User: What surface of the target does this nanobody cover?

Expert: It covers a helix, the loop that follows it, and a strand near the C-terminus of TonB, an energy transducer from the Chryseobacterium group. All structures and binding effects here are computed, with no experimental measurement behind them.

User: These are the sequences, numbered sequentially rather than by an antibody scheme.

Target: MKIKITLIGLLLSIISYAQELPTTGVQTYSQNTKESKTNNNKVYTDVEQAPEFPGGINAFRKKFAENLDLSKIEAKGVVSSELSFTIEKDGTLTDLKAEGKNAQFNSSVIAAVKSIKMKWIPGKMDGGYVRSTFKMPLRMAFE

Starting nanobody: QVQLQESGGGLVQAGGSLRLSCAASGNTFSIYVMGWYRQAPGKEREFVAAISRRGSAAYADSVKGRFTISRDNAKNTVYLQMNSLKPEDTAVYYCASLFDGYWGQGTQVTVSS

The best design so far serves as the template for each variant. What does Y32G/S52L do?

Expert: Tyr32 in CDR1 rests on target Lys62, Ala65 and Glu66, and Ser52 in CDR2 on target Leu70. Predicted affinity falls sharply, and no reliable pose emerges. Removing the ring or crowding the target loop could each be responsible.

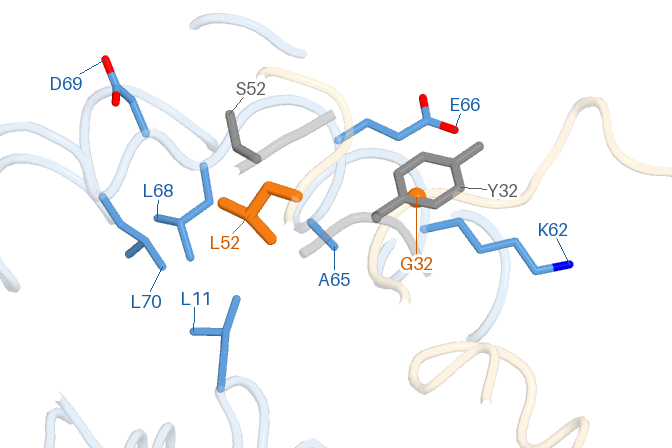
Y32G/S52L near target Lys62, Ala65, Glu66 and Leu70, with old side chains gray, new ones orange and target residues blue. Dashes in these pictures mark polar contacts in a single prediction; only those that persist from model to model count as bonds in the text.

User: And Y32N/G101F?

Expert: Tyr32 again gives up its ring, while Gly101 in CDR3 has no lasting target contact. The pair is computed to be strongly unfavorable. The binder cannot be placed with confidence, so contacts offer no explanation.

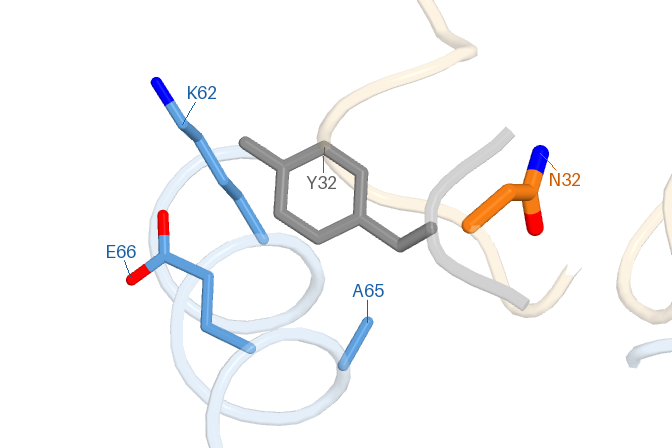
Y32N with target Lys62, Ala65 and Glu66.

User: What about G101F alone?

Expert: Only that noncontacting glycine changes. The variant is predicted to bind more weakly. Phe101 reaches target Ile8 and Gly9, while binder Arg54 loses its hydrogen bond to target Asn67. The loss is milder than with the pair, suggesting that Y32N adds harm of its own.

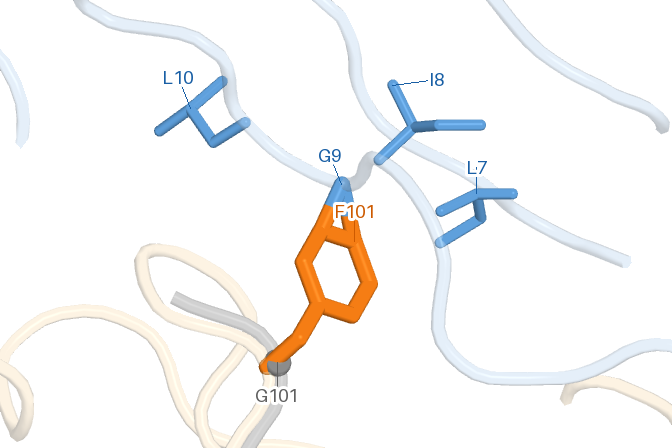
G101F with target Ile8 and Gly9, the old binder laid onto the new pose.

User: How does F29D/F99E fare?

Expert: Phe29 in CDR1 lies against target Arg61 and Lys62, and Phe99 in CDR3 against target Ala65. Predicted affinity falls. The pose shifts and both acids only graze the helix, probably because short, charged side chains cannot replace the rings' packing.

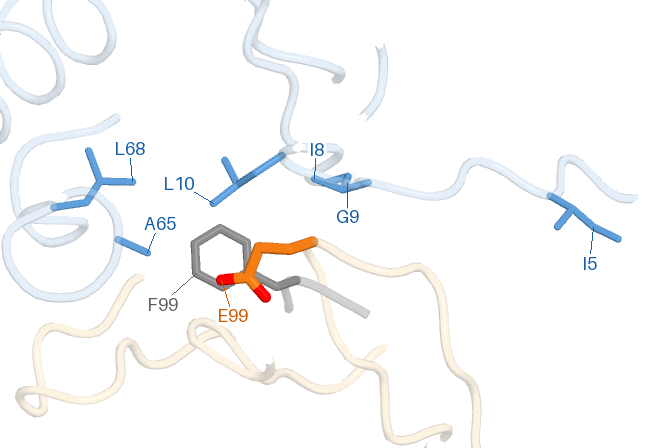
F99E with target Ala65 and Leu68.

User: What happens with R53S/G101L?

Expert: Arg53 in CDR2 just brushes target Glu66, and Gly101 makes no regular contact. This variant is predicted to bind far more weakly. With no dependable pose, the cause stays unclear.

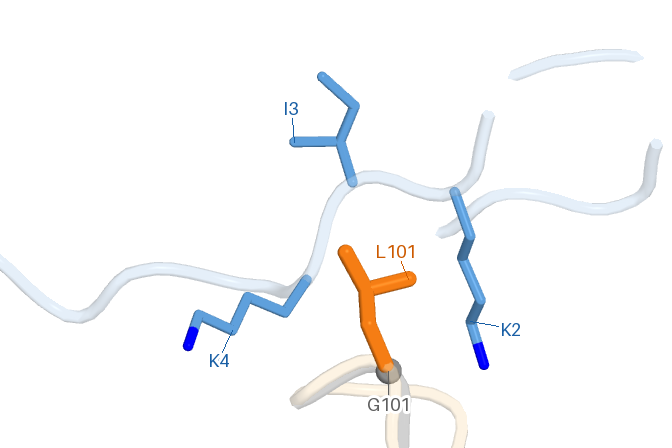
G101L with target Lys2, Ile3 and Lys4, the variant laid onto the earlier design's pose.

User: And R54G?

Expert: Arg54 in CDR2 leans on target Glu66 and hydrogen-bonds to Asn67. The substitution is computed to be favorable, making this the template. Gly54 touches the helix only lightly, but binder Ser52 gains a hydrogen bond to the backbone of target Leu68, and binder Tyr32 trades target Glu66 for Arg61. Removing the long side chain may let CDR2 settle closer.

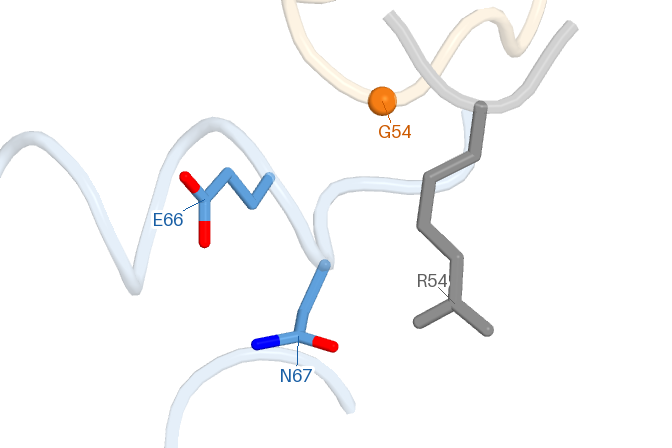
R54G with target Glu66 and Asn67.

User: What does R53Y/A58I do?

Expert: Arg53 now lies along target Lys62, Ala65 and Glu66, forming a salt bridge with Glu66 but sitting near the like charge of Lys62. Ala58 in CDR2 skims target Leu70, Ala75 and Phe142. Predicted affinity rises, and both substitutions join the template. Tyr53 covers the same helix residues without a charge, while Ile58 packs against target Leu70, Ile73, Ala75 and Phe142. Relieved repulsion and a better-filled hydrophobic patch could both contribute.

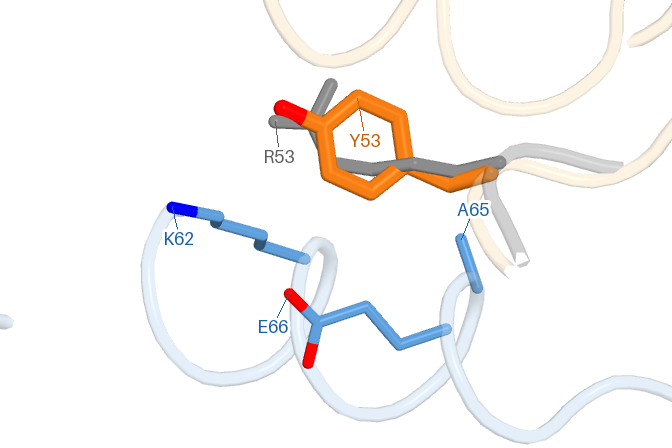
R53Y with target Lys62, Ala65 and Glu66.

User: How about I31T/F99L?

Expert: Ile31 in CDR1 has no persistent contact, and Phe99 now sits on target Leu138 and Met140. The pair is computed to be unfavorable. Thr31 also stays clear of the target, and Leu99 keeps only Met140, so the smaller side chain at 99 is the likelier cause.

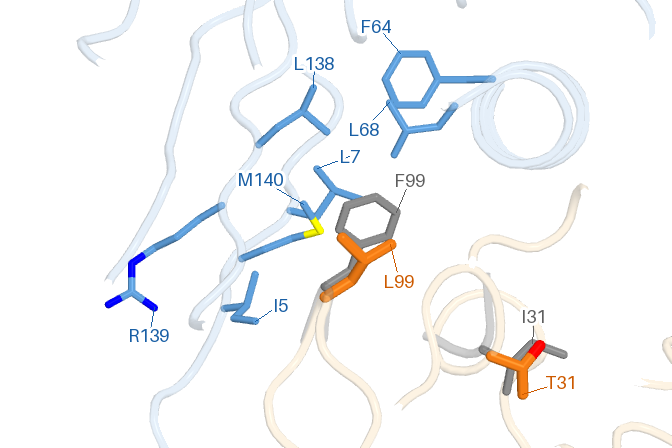
I31T/F99L with target Phe64, Leu68, Leu138 and Met140.

User: And D100L?

Expert: Asp100 in CDR3 grazes target Ile8. Predicted affinity falls with leucine there. The pose moves and Leu100 merely brushes target Leu10, apparently giving up the charge without finding useful packing.

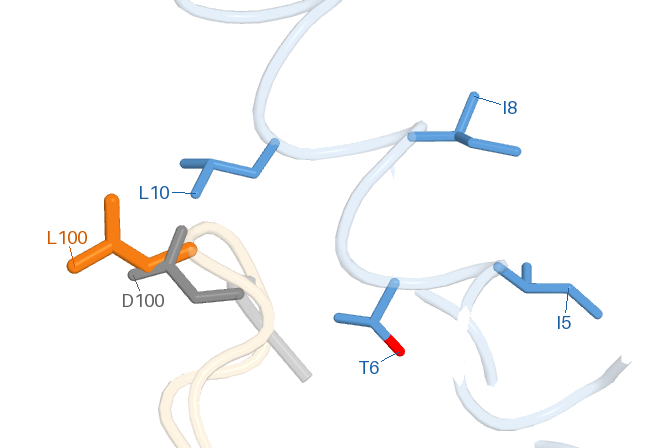
D100L with target Ile8 and Leu10.

User: What comes of S56K/G101F?

Expert: Ser56 in CDR2 hydrogen-bonds to target Asp69 and the backbone of Leu70, while Gly101 has no stable contact. The variant is predicted to bind much more weakly. Lys56 still touches Asp69 but makes neither bond, and Phe101 meets target Met140 and Ala141. Those lost bonds plausibly matter, though G101F is already computed to be unfavorable alone on the starting design.

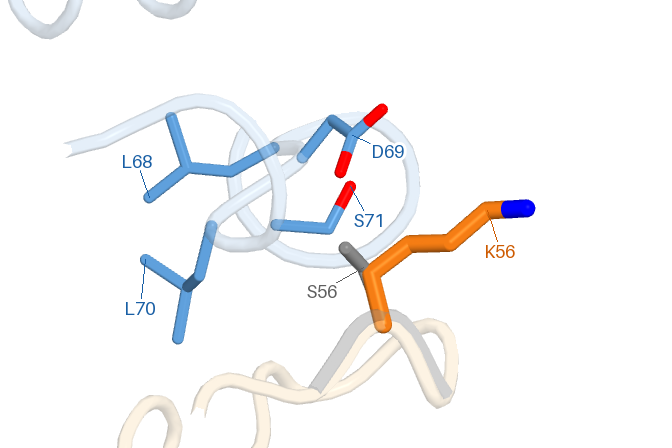
S56K with target Asp69 and Leu70.

User: And Y32N/I58A?

Expert: Tyr32 covers target Arg61, Lys62 and Ala65, and Ile58 fills the patch around target Leu70 and Phe142. Together the substitutions are computed to be unfavorable. Asn32 hardly reaches target Ala65, and Ala58 only skims target Leu70 and Ala75. Both lose packing, so either may account for the result.

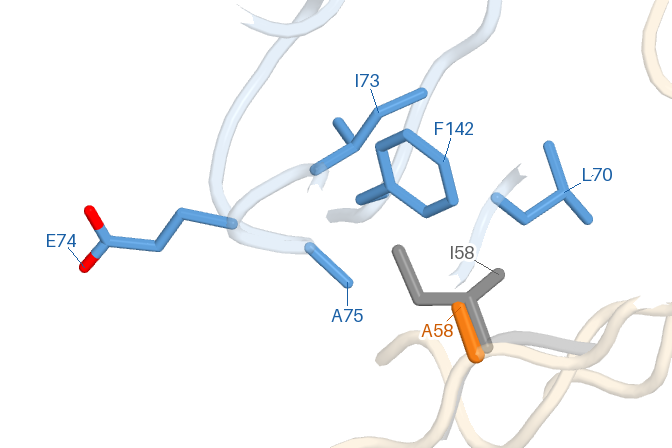
I58A with target Leu70, Ile73, Ala75 and Phe142.

User: What does A50F/D100I do?

Expert: Ala50 in CDR2 lightly touches target Leu70, as Asp100 does target Ile8. Predicted affinity falls steeply. Phe50 reaches target Phe142 and Ile100 grazes target Leu7, but binder Phe99 loses target Leu138. The new ring may crowd the interface, although removing Asp100 could also be costly.

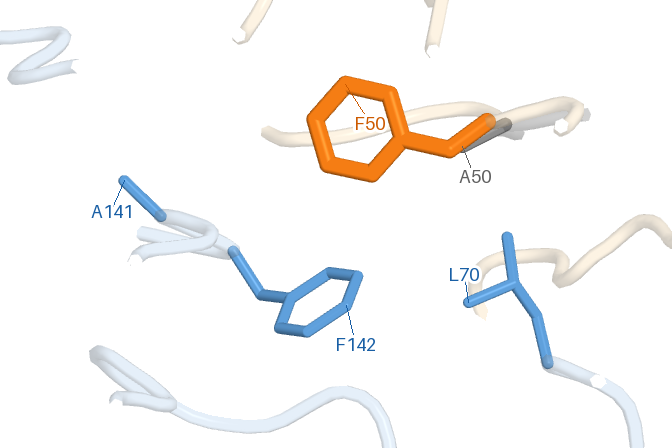
A50F with target Leu70, Ala141 and Phe142.

User: How does A50Y/S52L turn out?

Expert: Ala50 and Ser52 both face target Leu70, and the serine also bonds to the backbone of target Leu68. The pair is computed to be highly unfavorable, with no trustworthy pose. Space against this loop is probably tight, and leucine has no hydroxyl for that bond.

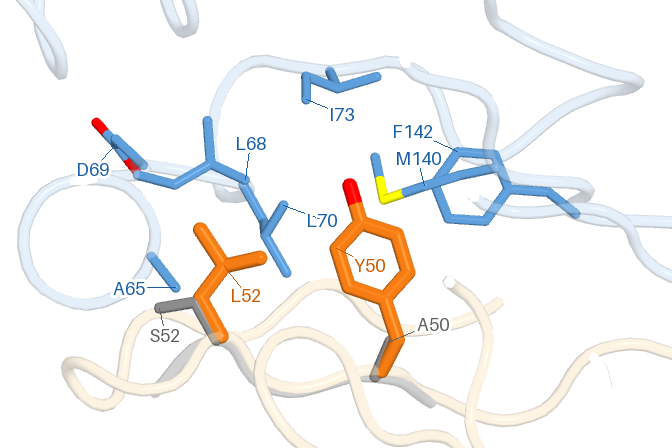
A50Y/S52L with target Leu68 and Leu70, the variant laid onto the earlier design's pose.

User: What about I31T/Y32E?

Expert: Ile31 makes no consistent contact, while Tyr32 rests on target Arg61, Lys62 and Ala65. This variant is predicted to bind more tightly and becomes the template. Glu32 packs against target Arg61 and Ala65, and both it and binder Asp100 form salt bridges with Arg61. Binder Gly54 gains a backbone hydrogen bond with target Ala65, and binder Phe29 moves from target Arg61 to Asn58. Thr31 stays out of contact. Glutamate probably supplies reach and charge that glycine and asparagine lack, though its effect is not isolated.

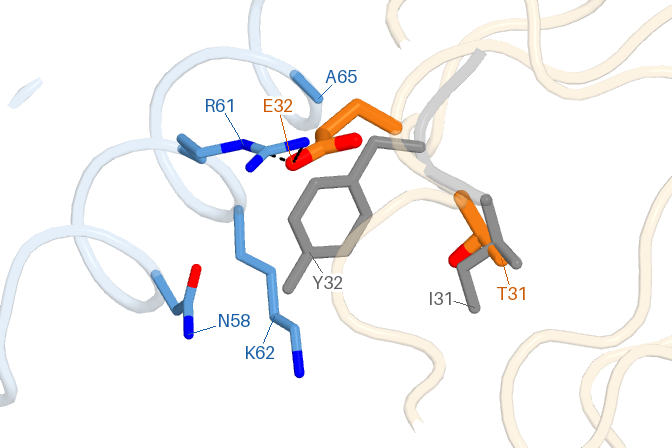
I31T/Y32E with target Asn58, Arg61, Lys62 and Ala65.

User: And F99L by itself?

Expert: Phe99 now nestles among target Phe64, Leu68, Leu138 and Met140. With leucine, predicted affinity falls. Only the Met140 contact survives, suggesting that the larger ring is needed to span this hydrophobic site.

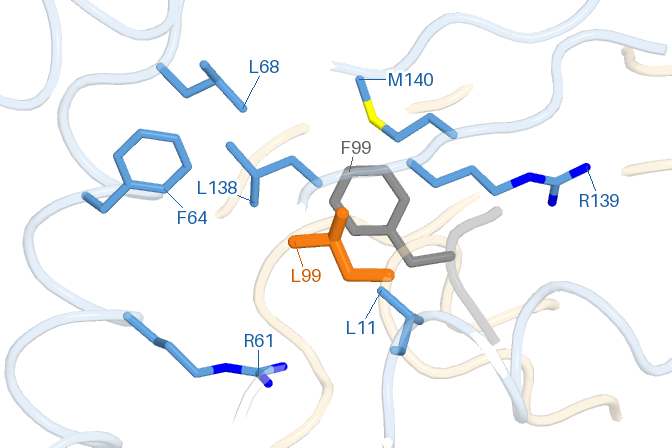
F99L with target Phe64, Leu68, Leu138 and Met140.

User: Which design is best overall?

Expert: The one carrying I31T/Y32E/R53Y/R54G/A58I. It is predicted to bind far more tightly than the start, with a confidently modelled interface.

Final nanobody: QVQLQESGGGLVQAGGSLRLSCAASGNTFSTEVMGWYRQAPGKEREFVAAISYGGSAIYADSVKGRFTISRDNAKNTVYLQMNSLKPEDTAVYYCASLFDGYWGQGTQVTVSS

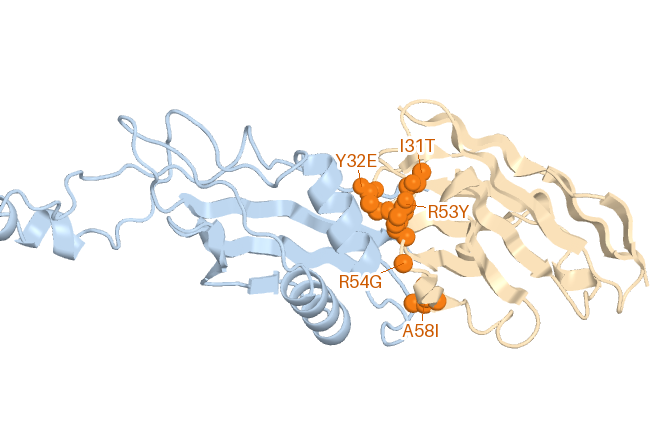
The final complex, with the target pale blue, the binder pale orange and side chains that differ from the start as orange spheres.

User: So what does this target want from a binder?

Expert: The predictions favor hydrophobic packing at two sites: an aromatic ring at binder position 99 between the target's helix and strand, and isoleucine at 58 against target Leu70, Ile73, Ala75 and Phe142. Along the helix, they favor acids at 32 and 100 to pair with target Arg61, tyrosine at 53, and glycine at 54. Serines at 52 and 56 supply hydrogen bonds to the target loop.

Binder Val33 and Leu98 on target Met140, Phe47 on target Ala75 and Phe142, and Tyr37 bonded to the backbone of target Ala141 complete the strand side, though none is varied here.

The predictions disfavor leucine at 99 or 100 and phenylalanine at 101. Bulky residues at 50, 52 or 56, glycine or asparagine at 32, and acids at 29 and 99 also look best avoided, though that evidence comes only from paired substitutions.